# Designing a minibinder for a bacterial DsrE family protein

Target sequence: MAKNVAVVIQEDPRITHRPVEALRIALGLVAGSHVTTVILLGEAVRLLTNDIDDIIDLDILEKYLPSIEQLDIPFIVPKVFDISALSGKFSVQCESEDAVAAVIKSMDCTLVF

Starting binder: SIEEQKEILMEIYREMSGNAFAAANFWIGVVALGDSDEERRKEIRDKLLSMSDEEVIKYAKENEDLLEEYIDKLVERQANQ

Modelled complex:
């Protein structure tokens, strides 16, 4: 039975491998027909920008980014984030902290990285 | 609860509908995120990354205890954040 899953990524992808691999989990979930939303907080929002040269495991990320785009995985970023920094390749919604909390509360499963 | 989250993640994996791409990426991510033992995690992840999706799924079937171990570790880390 399909699940409604949130993948929250808040760690800095320049200092840890976890944000890149959390995107891989989200890719697997969406490809596996689970309803999945990726929520990027703090420095993790950098993953959706063109400023990614410093990302740990960038080579791994680059291998599956086309699949992320093809599957139209929905992203949520904080409302205060400057959306002009986004690469423009992704489906992105800007939401307040309260809206993010409400989304998380509605999920069958939430994973935080 | 921890037990509920483990059951949901096991159900999610079982429901991948035989899609090797989906299951392989989920499994690789779980391994990469599940354990603080850097040497063991790197070794297993690098091995899985060298495989085809079908080979990853075969490896997972032959190593079901390992899959459960990594799901347990992932859920424990979620609870401790």
């Amino acid at each position: 039975m399909a699940k409604n899953v949130a993948v929250v990524i808040q760690e800095d992808p320049r200092i840890t491998h976890r944000p890149v691999e959390a995107l891989r989990i989200a890719l697997g979930l969406v490809a596996g027909s689970h309803v999945t939303t990726v929520i990027l907080l703090g420095e993790a929002v950098r993953l959706l920008t063109n400023d990614i040269d410093d990302i740990i495991d960038l080579d791994i990320l680059e291998k599956y980014l086309p699949s992320i785009e093809q599957l139209d995985i929905p992203f949520i970023v904080p409302k205060v984030f400057d959306i002009s920094a986004l690469s423009g390749k992704f489906s992105v919604q800007c939401e307040s902290e309260d809206a993010v909390a409400a989304v998380i509360k509605s999920m069958d499963c939430t994973l935080v990285f | 609860s921890i037990e509920e989250q483990k059951e949901i993640l096991m159900e999610i994996y079982r429901e991948m509908s035989g899609n090797a791409f989906a299951a392989a990426n989920f499994w690789i991510g779980v391994v990469a995120l599940g354990d603080s033992d850097e040497e063991r995690r790197k070794e297993i992840r690098d091995k899985l990354l060298s495989m085809s999706d079908e080979e990853v799924i075969k490896y997972a079937k032959e190593n079901e205890d390992l899959l459960e171990e990594y799901i347990d570790k992932l859920v424990e880390r979620q609870a401790n954040q």

Every structure and binding outcome here comes from computation, and none has been measured.

## Candidate 1

Q: What happens when the binder takes Q5->M in helix 1 and L67->M in helix 4?

A: Predicted binding is stronger, and this candidate becomes the incumbent, the design to beat. Binder Q5 hydrogen-bonds to the backbone of target T110, whereas M5 only grazes target C109, T110 and L111. Position 67 has no consistent contact before or after. The contacts do not explain the gain, and neither swap can be credited alone.

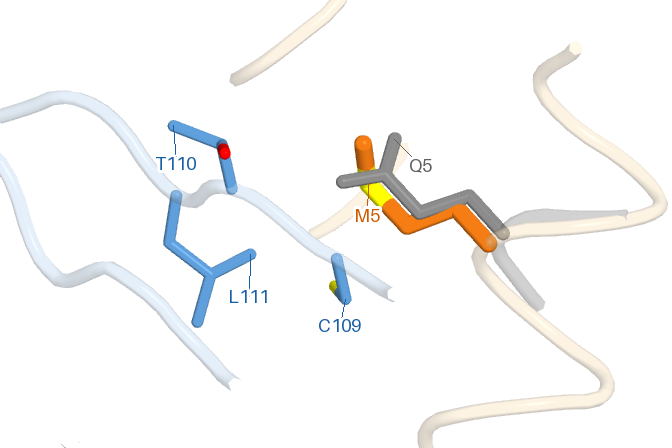
Q5->M beside target C109, T110 and L111, with the old side chain gray, the new one orange and target residues blue. Only one of the repeated predictions is pictured each time, with dashes for its possible hydrogen bonds; some don't hold up in repeat predictions, and the text doesn't count them.

## Candidate 2

Q: How does the incumbent respond to E11->L in helix 1 and R77->E in helix 4?

A: Predicted affinity is about the same, so neither swap is kept. Binder E77 turns a like-charge encounter with target R18 into a salt bridge, but L11 gives up the bridge to target K3. The two effects may cancel, or both may be small.

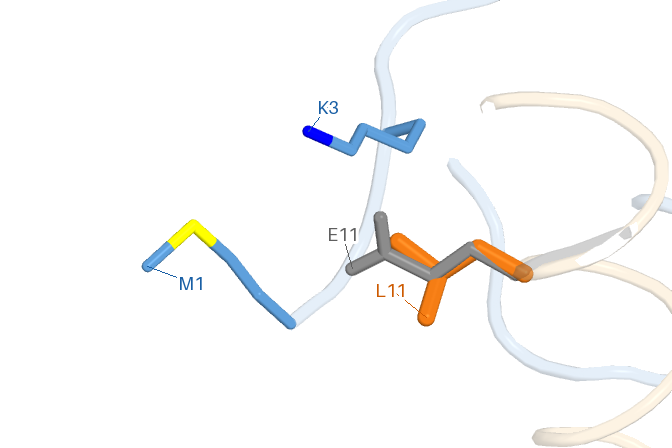
E11->L near target M1 and K3.

## Candidate 3

Q: What does L33->A do in the binder's second helix?

A: It is predicted to stabilize the complex and is carried forward. Binder L33 presses against target R18, E21, A22, I25 and F113, while A33 retains only F113. Elsewhere, binder F26 gains contact with target I25. Leucine may crowd this partly charged patch, so a smaller side chain could let the helix settle better despite touching less.

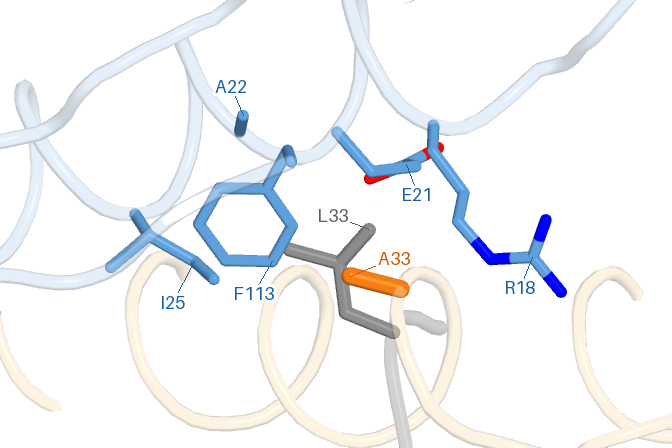
L33->A among target R18, E21, A22, I25 and F113.

## Candidate 4

Q: What follows from A33->E in helix 2 together with R41->T in helix 3?

A: The candidate is expected to be a weaker binder, and the incumbent stays. Binder E33 keeps target F113 and forms a salt bridge with target R18, but T41 loses the contact R41 makes with target H17. That loss or renewed bulk at 33 could be responsible. A new salt bridge does not guarantee a net gain.

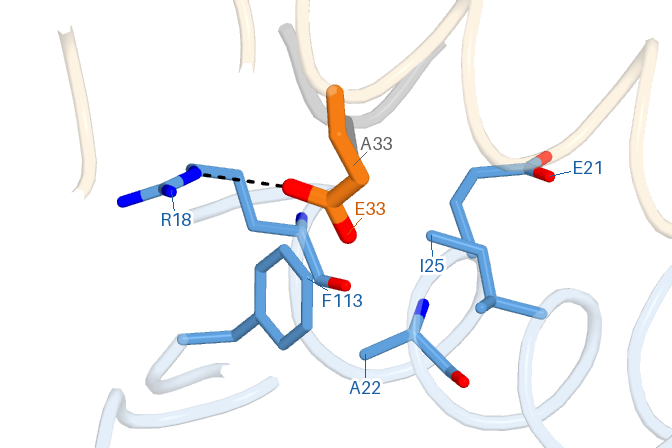
A33->E with target R18, E21, A22, I25 and F113.

## Candidate 5

Q: How does V30->R in helix 2 affect the complex?

A: Predicted binding is far weaker, and the swap is dropped. Binder V30 rests against target I25. With arginine, the binder cannot be placed reliably, so its new contacts are unknown. A long, charged side chain probably fits poorly against this nonpolar spot.

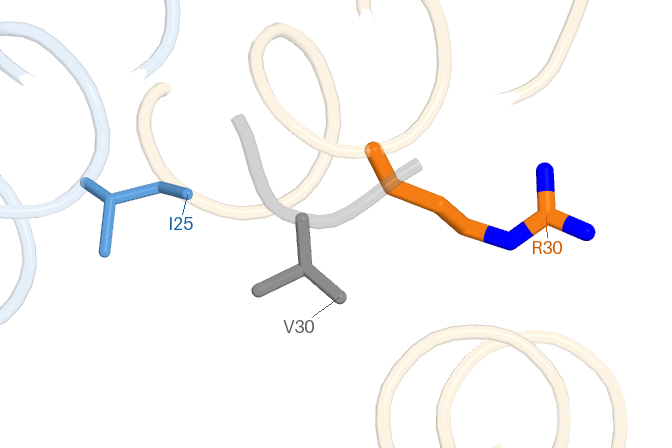
V30->R next to target I25.

## Candidate 6

Q: What comes of N19->Y, in the loop between the binder's first two helices?

A: It is predicted to destabilize the complex greatly, so N19 stays. That asparagine hydrogen-bonds to the backbone of target A31, while the tyrosine variant yields no trustworthy binding arrangement. The loop may need a compact polar side chain whose reach a large ring cannot reproduce.

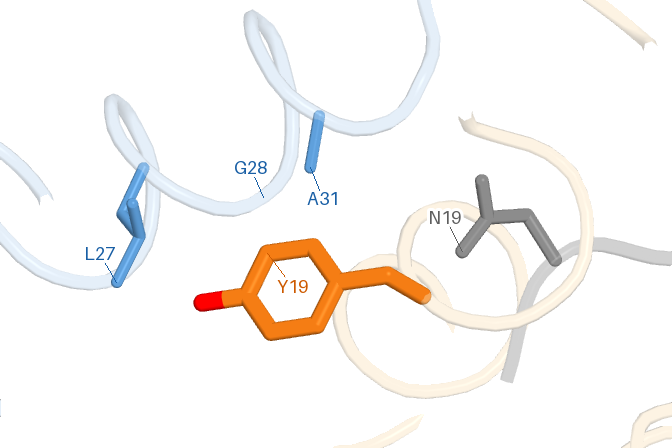
N19->Y, overlaid on the earlier design's pose, near target L27, G28 and A31.

## Candidate 7

Q: Where does L9->I in helix 1 leave the design?

A: Predicted affinity hardly moves, and the incumbent keeps leucine. Binder L9 sits against target C109 and L111, which I9 only brushes. Meanwhile binder I12 picks up target C109 and a backbone hydrogen bond to target H34, possibly compensating for the looser fit.

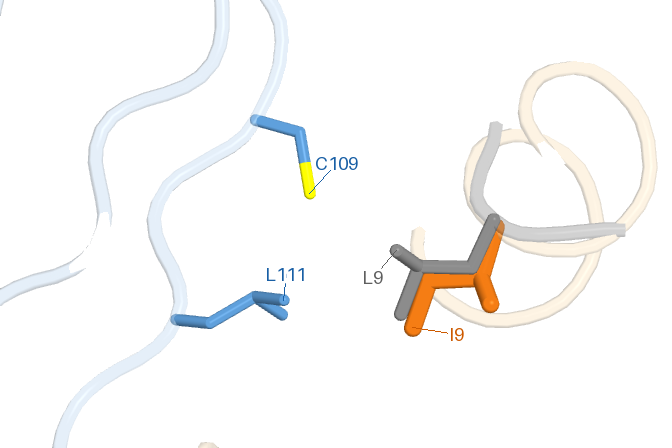
L9->I beside target C109 and L111.

## Candidate 8

Q: What if the binder takes L9->K in helix 1 and A22->K in helix 2?

A: A far weaker binder is expected, and both swaps are discarded. In the incumbent, binder L9 meets target C109 and L111, and binder A22 meets target A31. The variant has no dependable placement. Burying a charge at either nonpolar site could be costly, but the pair does not reveal which matters more.

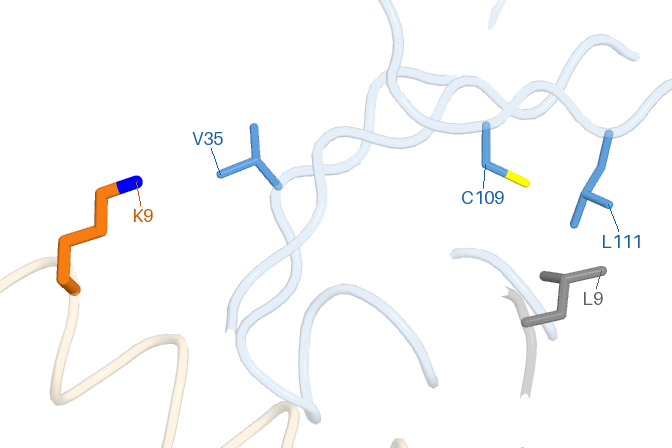
L9->K, overlaid on the earlier design's pose, near target V35, C109 and L111.

## Candidate 9

Q: How does the binder fare with A32->G in helix 2 and E43->S in helix 3?

A: Predicted affinity is higher, and both swaps enter the incumbent. Binder G32 preserves the backbone hydrogen bond to target H17 while shedding alanine's contact with target E21. Position 43 makes no lasting contact in either form. Removing a methyl group beside the charged E21 may ease the fit, though this pair alone cannot assign the credit.

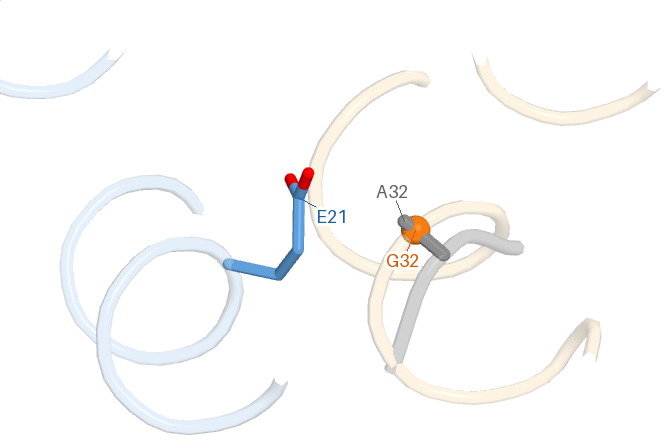
A32->G next to target E21.

## Candidate 10

Q: What is the effect of V30->I in helix 2?

A: Predicted binding is essentially unchanged, so V30 remains. Both side chains lean on target I25. Together with the arginine result, this suggests that the site accepts a little extra bulk when it is nonpolar, without rewarding it.

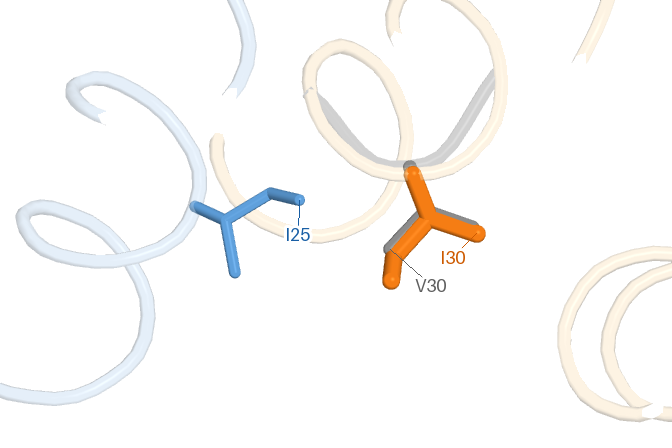
V30->I beside target I25.

## Candidate 11

Q: What happens when M5->Q restores the starting residue in helix 1?

A: The complex is predicted to be about as stable, and the incumbent retains M5. Methionine touches target C109 and L111, while glutamine keeps only C109. The L111 contact seems dispensable in this setting, which cautions against attributing the first candidate's gain to methionine.

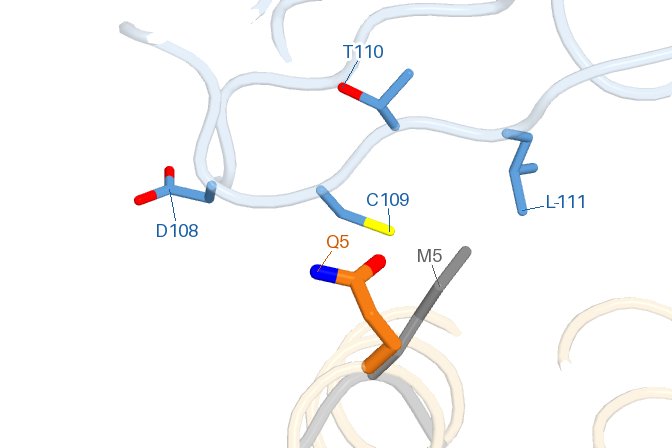
M5->Q near target D108, C109, T110 and L111.

## Candidate 12

Q: What do S1->G at the binder's N-terminus and E15->S in helix 1 do together?

A: They leave predicted affinity level, and neither is adopted. Binder position 1 has no regular target partner either way. Binder E15 lies against target M1 and hydrogen-bonds to its backbone, whereas the shorter S15 bonds to target H34. One polar contact may simply substitute for the other.

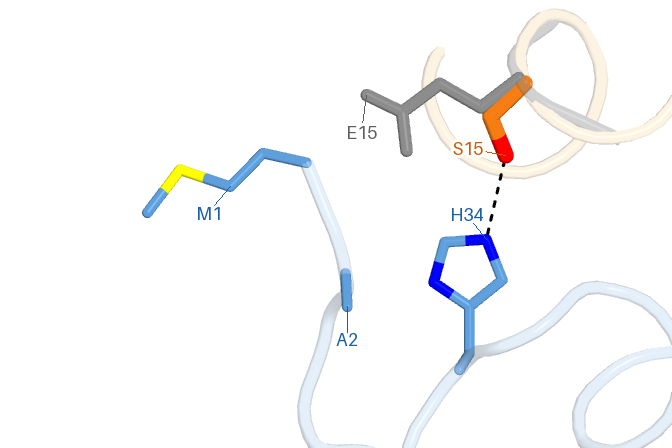
E15->S with target M1, A2 and H34.

## Candidate 13

Q: How does E15->S perform alongside S17->I, also in helix 1?

A: This candidate is expected to bind about as well as the incumbent, which stands. Binder S15 again trades target M1 for H34, and position 17 engages the target steadily with neither residue. Binder M16 shifts from target L29 to target G32. This stretch of helix appears to tolerate small rearrangements.

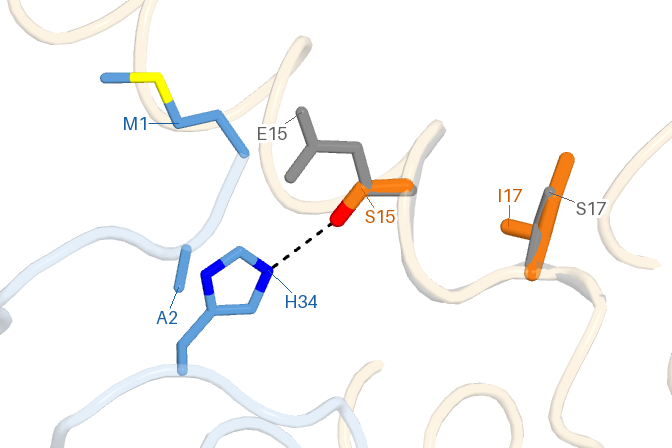
E15->S and S17->I, shown with target M1, A2 and H34.

## Candidate 14

Q: What results from L9->M in helix 1 plus N25->D in helix 2?

A: Predicted affinity is far lower, and the pair is rejected. Binder M9 still reaches target C109 and L111. Binder D25 replaces asparagine's hydrogen bond to target R24 with a salt bridge, but loses target L27. Binder F21 also loses L27, and binder R45 loses target I60. A charge near the nonpolar L27 may unsettle helix 2, although M9 could share the blame.

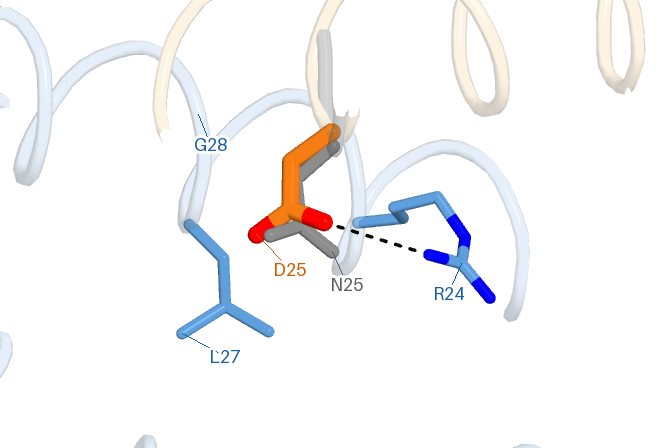
N25->D beside target R24, L27 and G28.

## Candidate 15

Q: What happens when G32->A returns alanine to the binder's second helix?

A: The swap is predicted to destabilize the complex, so glycine stays. Binder A32 keeps the backbone hydrogen bond to target H17 and again meets target E21. Because binder S43 is untouched, this isolates position 32 and supports glycine as a source of the gain in candidate 9. Alanine usually suits helices better, but here its methyl group seems unwelcome beside E21.

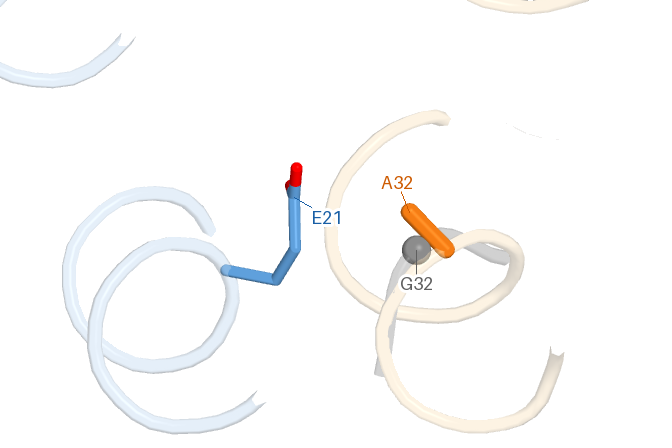
G32->A next to target E21.

## Candidate 16

Q: How do A22->Y and A33->L, both in the binder's second helix, play out?

A: Predicted binding is much weaker, and the incumbent holds. Binder Y22 still meets target A31, and L33 again spreads across target R18, E21, A22, I25 and F113. Farther off, binder E11 loses its salt bridge to target K3, hinting that added bulk shifts the binder. Candidate 3 already argues against leucine at 33, but tyrosine's share is unknown.

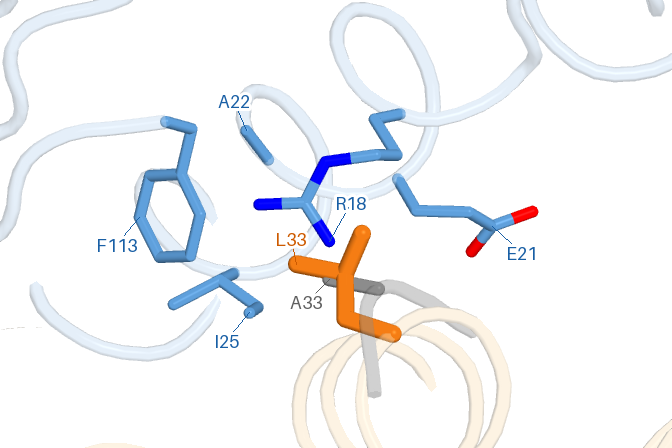
A33->L among target R18, E21, A22, I25 and F113.

## What the predictions favor

The best design is candidate 9, which carries Q5->M, A32->G, L33->A, E43->S and L67->M. Its predicted binding is far stronger than the starting binder's, and its interface is modelled with confidence.

Final binder: SIEEMKEILMEIYREMSGNAFAAANFWIGVVGAGDSDEERRKSIRDKLLSMSDEEVIKYAKENEDLMEEYIDKLVERQANQ

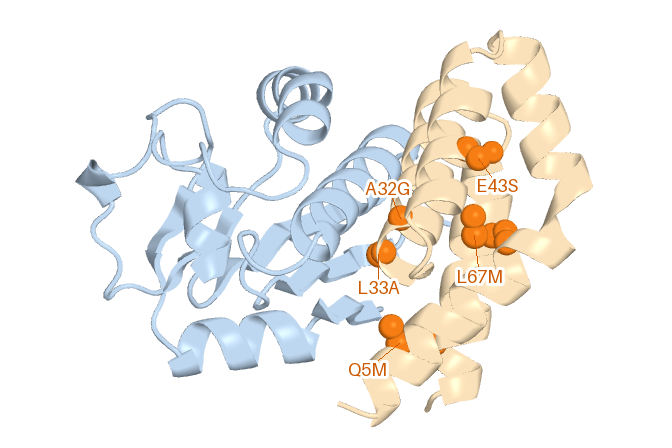
The whole final complex, with the target pale blue, the binder pale orange and side chains that differ from the start as orange spheres.

The predictions most clearly favor small residues where helix 2 approaches target H17, E21 and F113: glycine at binder position 32 and alanine at 33, each supported by a single swap. Binder position 30 suits valine or isoleucine against target I25, and position 19 favors asparagine, bonded to the backbone of target A31, over tyrosine.

Nonpolar contacts carry much of the remaining modelled interface. Binder M5, I8 and L9 cover the patch formed by target C109 and L111, while binder M16, F21, A22 and F26 line the target helix from I25 to A31. Polar links join binder N25 to target R24, binder E11 to target K3, and binder Q78 to the backbone of target T110 and V112. Several of these go untested, while binder positions 5 and 15 appear tolerant.

The predictions argue against arginine at binder position 30 and added bulk at 19, 32 or 33. Less certainly, because the swaps come in pairs, they favor keeping 9 nonpolar, 22 small and 25 neutral. No candidate that adds a salt bridge improves predicted binding, so an uncrowded fit appears more useful here than extra charge pairs.